User: The target is cell division protein ZapA from Clostridia.

Target sequence: MEKNKVKVTIAGVDYALTTEETPEYTTMLAAEIDEKMKELRAVNPFISTNQAAVLIALDYANSAKKAEQSADNLRAQIKDYLEDASQSKSERDFYKREIDRLKTEQKAGAAQINLFSSEKEPDSAK

Starting binder sequence: SRGRVRVRIGPGGVVVAVEVETDNPRAQRLLRYLQLYIALYLARVDDDDDDDEERERFMLSVRATLREIRRLARASA

Predicted complex (target, then binder):
């Protein structure tokens, strides 16, 4: 894989990064972090840059864990829905075959009666 | 109770917990930052000698951050 060299600035400090991600994506991440650093420092002027970075990192880590847990829950739910849908399809197919069988029996009885009570109709009329 | 703030005070008049009821995303993010900041301070104070200047700086930080959280929570989305 080709690696990209990207220069970013976070909290007034320049970093030369080497990454497999695009320069645009890497710059976007750095800008997002820089904006959060600025917001936190503006609201809380007594916090150091190190403390702000640690708080932001912990918050990102927590959000990533929660997102992973949510993805796992959704995958389990989708699996359950697919199993339920497969079961419902099997039941529908069974009942469809049973209905078709009953219709065939009903038509056979009706056709026999028609032979004695009215002009015979061609079976080609479907 | 939108915007409700609950603060718990521990030994030495130090804030040890903060809860804020809010649907405002910025307020929620700042609250998470504040709760982590408090936890990190308390973990270190338990291990080291107490510093009056550091405690004052901590309480100023909590107060400033909580003021903004309350402002955002009252404006709630």
């Amino acid at each position: 894989m080709e690696k990209n060299k990207v220069k970013v600035t976070i909290a007034g400090v320049d970093y030369a990064l080497t990454t497999e991600e695009t320069p645009e994506y890497t710059t976007m991440l750095a800008a997002e972090i820089d904006e959060k650093m600025k917001e936190l420092r503006a609201v809380n002027p007594f916090i150091s840059t190190n403390q702000a970075a640690v708080l932001i990192a912990l918050d990102y880590a927590n959000s990533a864990k929660k997102a992973e847990q949510s993805a796992d829950n959704l995958r389990a739910q989708i699996k359950d829905y697919l199993e339920d849908a497969s079961q419902s399809k099997s039941e529908r197919d069974f009942y469809k075959r049973e209905i078709d069988r009953l219709k065939t029996e009903q038509k056979a009885g009706a056709a026999q009666i028609n032979l004695f009570s009215s002009e015979k109709e061609p079976d080609s009329a479907k | 109770s939108r915007g409700r703030v609950r603060v718990r005070i521990g030994p030495g008049g130090v804030v040890v917990a903060v809860e804020v009821e809010t649907d405002n995303p910025r307020a929620q993010r700042l609250l998470r930052y504040l709760q982590l900041y408090i936890a990190l301070y308390l973990a270190r104070v338990d291990d080291d000698d107490d510093d009056d200047e550091e405690r004052e700086r901590f309480m100023l930080s909590v107060r400033a951050t909580l003021r903004e959280i309350r402002r955002l929570a009252r404006a709630s989305a």

All structures and effects on binding here come from computed models of the complex, not from measurements.

In the first trial, what comes of changing the binder's tyrosine 33 to histidine and threonine 65 to leucine?

Model: Computed binding goes down. In the starting design, Tyr33 on the binder's first helix rests against target Leu40, Leu55, Ile56 and Asp59, while Thr65 on the second helix meets target Val43. The variant cannot be placed reliably, so its contacts are unknown, and the start remains the running best.

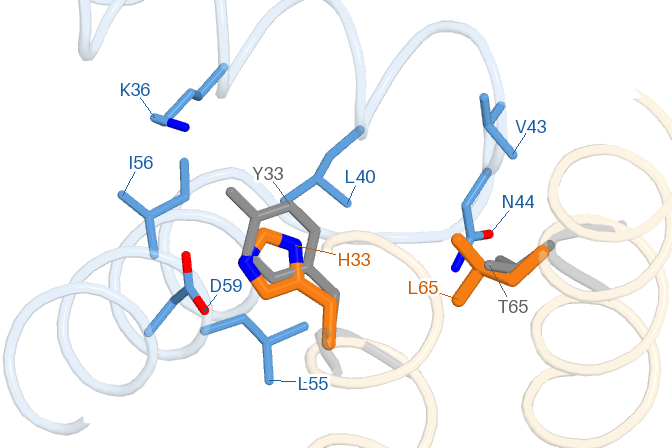
Tyrosine 33 to histidine and threonine 65 to leucine near target Leu40, Val43 and Leu55, with old side chains gray, new ones orange and target residues blue. Only one of the repeated predictions is pictured each time, with dashes for its possible hydrogen bonds; the discussion ignores those that don't recur across predictions.

User: What about arginine 32 to glycine with tyrosine 33 to methionine?

Model: This variant is predicted to bind more weakly, and its placement is uncertain. Glycine cannot keep Arg32's salt bridge to target Asp59 and may loosen the first helix, while methionine lacks Tyr33's ring.

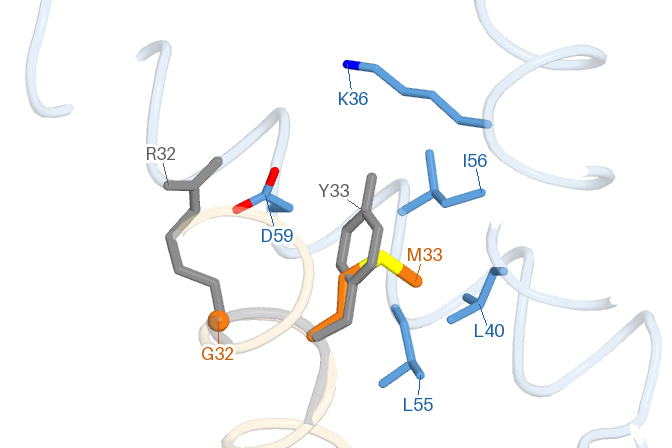
Arginine 32 to glycine and tyrosine 33 to methionine, overlaid on the earlier pose near target Leu40, Ile56 and Asp59.

User: And tyrosine 33 to leucine with serine 61 to phenylalanine?

Model: That is a predicted loss, with no dependable bound arrangement. Ser61, on the binder's second helix, hydrogen-bonds to target Asn44 and touches Phe46. A phenylalanine side chain cannot make that bond, and leucine may fill Tyr33's space poorly.

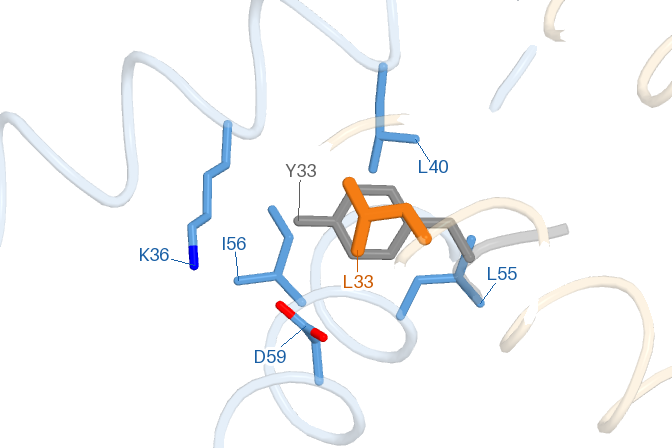
Tyrosine 33 to leucine beside target Leu40, Leu55, Ile56 and Asp59.

User: How does alanine 64 to glutamate with glutamate 68 to arginine fare?

Model: The pair is predicted to be damaging. On the binder's second helix, Ala64 grazes target Val43 and Glu68 lies against it. A new charge beside that nonpolar residue could be costly, but the model is too uncertain to show new contacts.

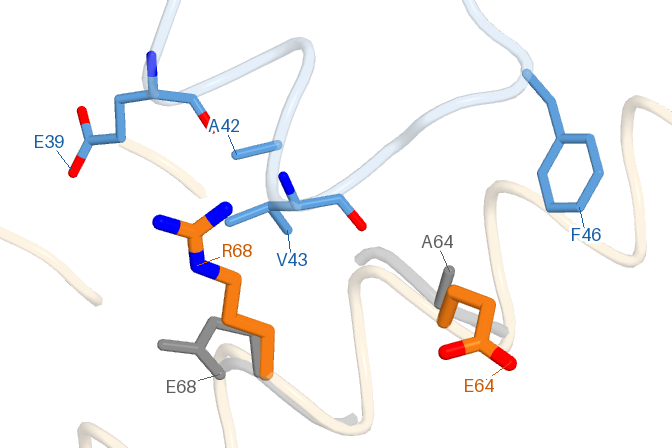
Alanine 64 to glutamate and glutamate 68 to arginine, overlaid on the earlier pose near target Glu39, Val43 and Phe46.

User: What if the binder takes leucine 40 to lysine and glutamate 68 to lysine?

Model: Computed binding falls, so the start is still the running best. Binder Leu40, on the first helix, lightly brushes target Val54, Leu55 and Leu58. That greasy patch probably suits lysine poorly, though no clear pose emerges and replacing Glu68 beside target Val43 may also matter.

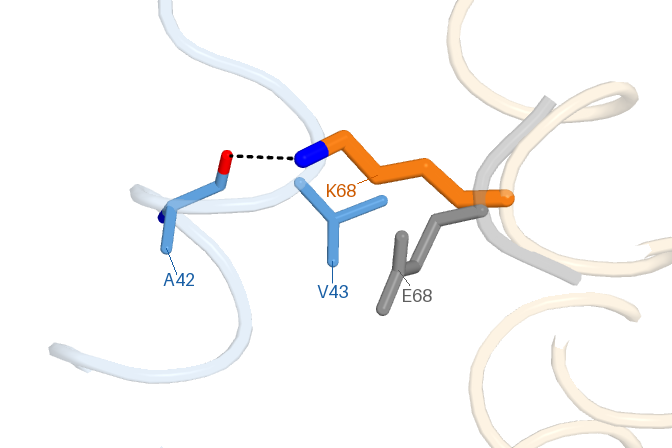
Glutamate 68 to lysine beside target Ala42 and Val43.

User: What happens with arginine 57 to tyrosine and threonine 65 to phenylalanine?

Model: There is a large predicted gain, and both mutations enter the running best. Tyr57, on the second helix, touches target Phe46 as arginine did. Where Thr65 met target Val43, Phe65 reaches target Leu40 and Asn44, plausibly burying more nonpolar surface. Binder Leu36, Leu40 and Ala64 also gain packing against target Asp59, Leu58 and Asn44, respectively. This trial cannot divide the credit between the mutations.

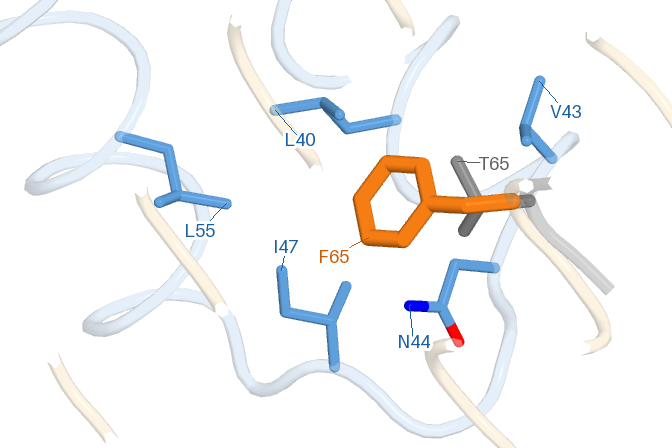
Threonine 65 to phenylalanine among target Leu40, Val43 and Asn44.

User: On that design, what do leucine 30 to histidine and tyrosine 33 to glutamate do?

Model: Computed binding drops sharply, and the binder has no trustworthy placement. In the running best, Leu30 on the first helix contacts target Glu39 and Val43. Both replacements are more polar, and Glu33 would bring a negative charge near target Asp59 and its hydrophobic neighbours, a likely mismatch.

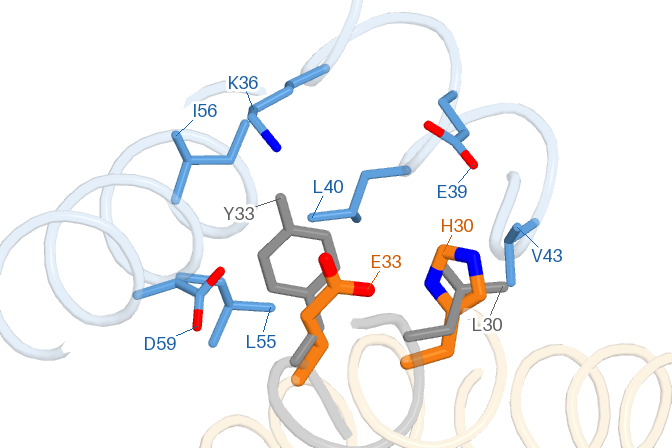
Leucine 30 to histidine and tyrosine 33 to glutamate near target Glu39, Leu40, Val43 and Asp59.

User: How about tyrosine 33 to methionine with alanine 64 to tryptophan?

Model: The design is predicted to bind much more weakly. Met33 touches the same target residues as tyrosine, and Trp64 extends alanine's contact with target Asn44 to Pro45 and Phe46. The contacts do not explain the loss; touching more residues need not mean fitting better.

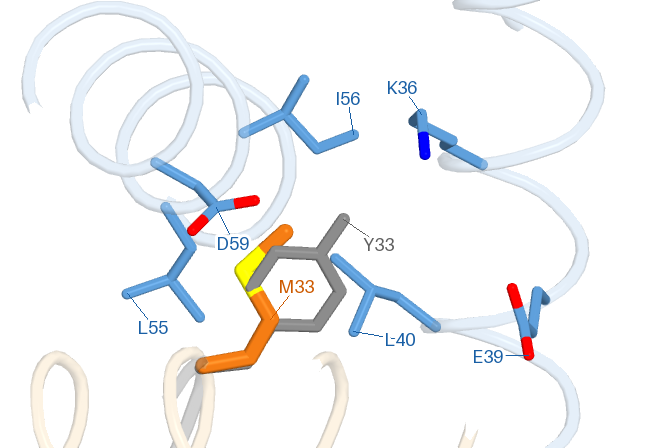
Tyrosine 33 to methionine among target Leu40, Leu55, Ile56 and Asp59.

User: What follows from isoleucine 9 to arginine and tyrosine 57 to arginine?

Model: Computed binding goes up, making this the running best. Position 9, on the binder's first strand, has no consistent target contact before or after, and the restored Arg57 only skims target Phe46, where tyrosine packed. These contacts leave the gain unexplained. Still, doing well without Tyr57 suggests that Phe65 mattered more in their shared trial.

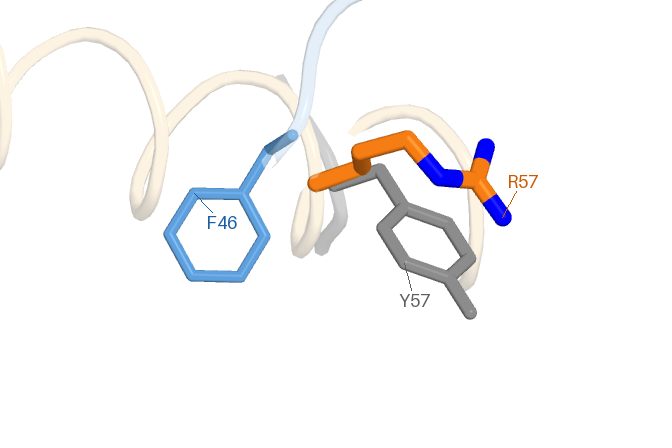
Tyrosine 57 to arginine beside target Phe46.

User: And arginine 29 to histidine with phenylalanine 65 to threonine?

Model: A large predicted loss follows, with no reliable pose. Arg29, on the binder's first helix, lies against target Lys36 and forms a salt bridge with Glu39, which a shorter, mostly neutral histidine is unlikely to keep. Threonine probably also gives up Phe65's reach to target Leu40 and Asn44.

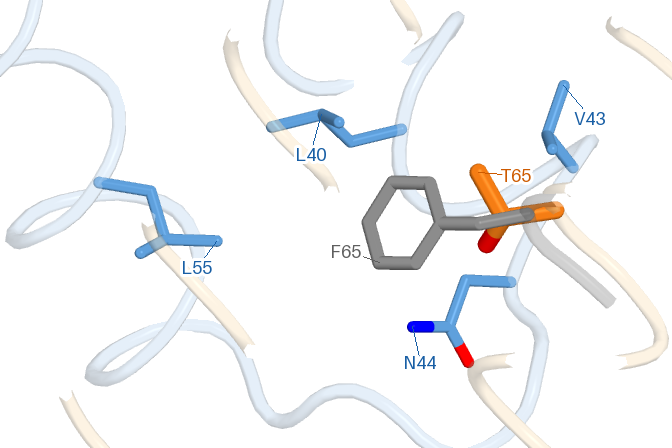
Phenylalanine 65 to threonine near target Leu40, Val43 and Asn44.

User: What is the effect of arginine 26 to lysine and glutamate 68 to tyrosine?

Model: Together they are predicted to be very damaging. Lys26, on the first helix, still touches target Glu39 but loses arginine's salt bridge to it. Tyr68 keeps the contact with target Val43, which binder Phe65 now also meets. The missing bridge is a plausible cause, suggesting that reach and geometry matter as well as charge.

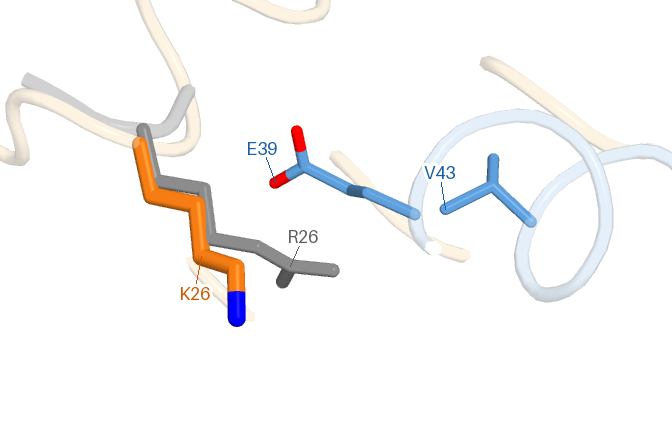
Arginine 26 to lysine near target Glu39 and Val43.

User: How do leucine 30 to tyrosine and tyrosine 33 to glutamine compare with the running best?

Model: Computed binding is far lower. Gln33 touches and hydrogen-bonds to target Asp59 but abandons target Leu40, Leu55 and Ile56, while Tyr30 keeps target Val43 and loses Glu39. Binder Arg57 gains packing on target Phe46, but binder Leu36 leaves Asp59, and binder Arg29 sits near the target's similarly charged Lys36. The new hydrogen bond apparently cannot offset these costs.

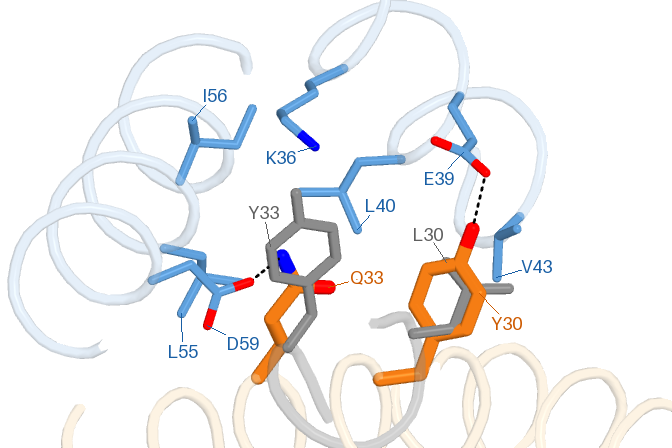
Leucine 30 to tyrosine and tyrosine 33 to glutamine near target Leu40, Val43 and Asp59.

User: What about the binder's arginine 26 to tyrosine and leucine 40 to phenylalanine?

Model: The predicted loss is large. Phe40 spreads beyond target Leu58 to Val54 and Leu55, but Tyr26 makes no lasting contact, so the salt bridge to target Glu39 disappears. Binder Leu36 also loses target Asp59. This again points to Arg26, although crowding by phenylalanine remains possible.

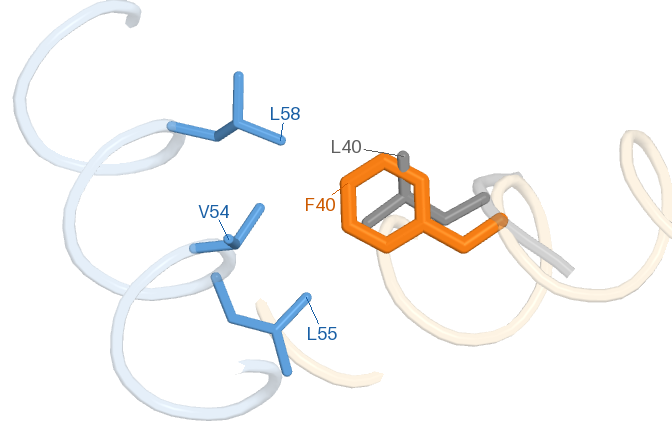
Binder leucine 40 to phenylalanine beside target Val54, Leu55 and Leu58.

User: And tyrosine 33 to asparagine with leucine 60 to isoleucine?

Model: Computed binding goes down steeply. Of tyrosine's partners, Asn33 retains only target Leu40, whereas Ile60 on the second helix touches target Phe46 as leucine did. Binder Phe65 picks up target Val43, and binder Ala64 loses Asn44. Reduced packing at position 33 seems the likelier cause.

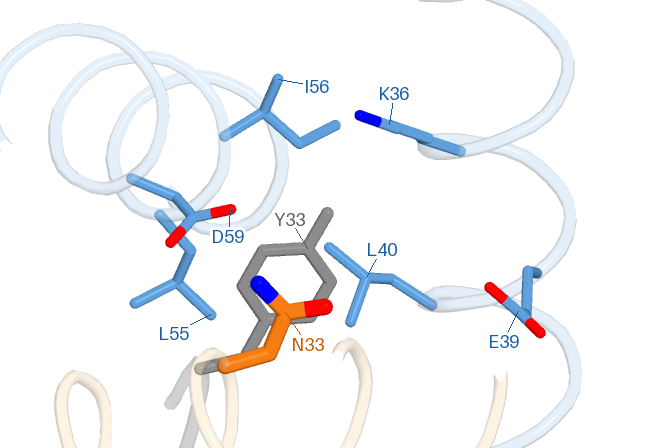
Tyrosine 33 to asparagine near target Leu40, Leu55, Ile56 and Asp59.

User: What do tyrosine 33 to arginine and alanine 64 to asparagine give?

Model: Much weaker binding is predicted, and the variant's contacts cannot be trusted. Arginine might pair with target Asp59, but its charge probably suits Tyr33's hydrophobic surroundings poorly. Enlarging Ala64 beside target Asn44 may contribute too.

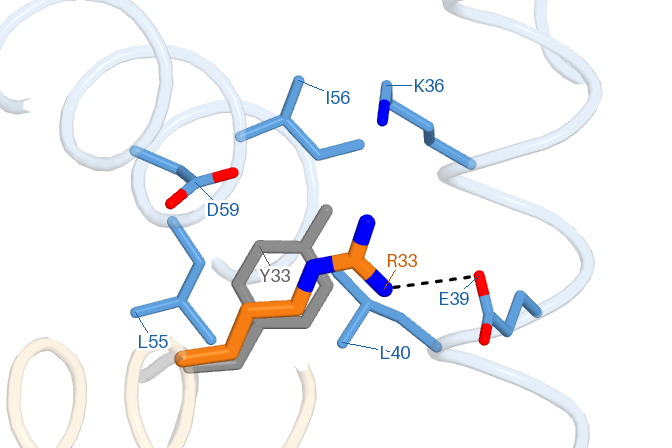
Tyrosine 33 to arginine near target Leu40, Ile56 and Asp59.

User: What happens with leucine 36 to isoleucine and phenylalanine 65 to methionine?

Model: The design is predicted to bind more tightly and becomes the running best. Ile36, on the first helix, keeps target Leu58 and Asp59 and adds Leu55. Met65 keeps target Leu40 and Asn44 and adds Val43. Binder Arg57 settles against target Phe46, while binder Leu30 loses target Glu39 and Val43, and binder Tyr33 loses Leu55. Branched isoleucine and flexible methionine may follow this surface more closely, but neither is tested alone.

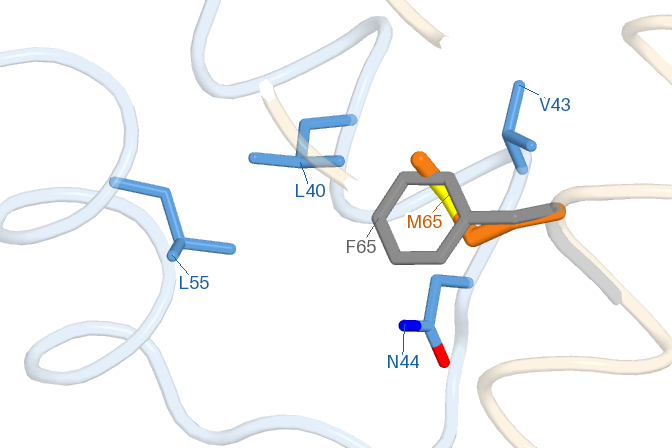
Phenylalanine 65 to methionine among target Leu40, Val43 and Asn44.

User: Which design is best overall?

Model: The one from that trial, which is predicted to bind far more tightly than the start. Its net mutations are isoleucine 9 to arginine, leucine 36 to isoleucine and threonine 65 to methionine, and its interface is modelled with confidence.

Final binder sequence: SRGRVRVRRGPGGVVVAVEVETDNPRAQRLLRYLQIYIALYLARVDDDDDDDEERERFMLSVRAMLREIRRLARASA

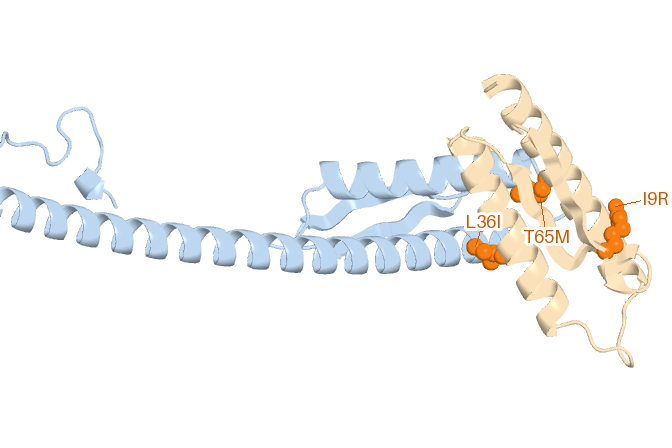
The whole final complex, with the target pale blue, the binder pale orange and side chains that differ from the start as orange spheres.

User: What does this target want from a binder?

Model: The predictions favor two helices that cover its hydrophobic surface, flanked by salt bridges. On the first, binder Tyr33, Ile36, Tyr37 and Leu40 together cover target Leu40, Ile47, Leu55, Ile56 and Leu58. Binder Arg26 and Arg29 pair with target Glu39, and binder Arg32 with target Asp59.

On the second helix, they favor a sizeable nonpolar side chain at 65, methionine or phenylalanine, reaching target Leu40 and Asn44. Binder Arg57, Leu60 and the small Ala64 meet target Phe46, Ser61 hydrogen-bonds to target Asn44, and Glu68 rests on target Val43.

They disfavor replacing binder Tyr33 with smaller, aliphatic or charged residues, giving up the arginine salt bridges, enlarging Ala64, or adding charge against the hydrophobic patch. Because the mutations all come in pairs, each preference is an inference, best supported for keeping tyrosine at 33.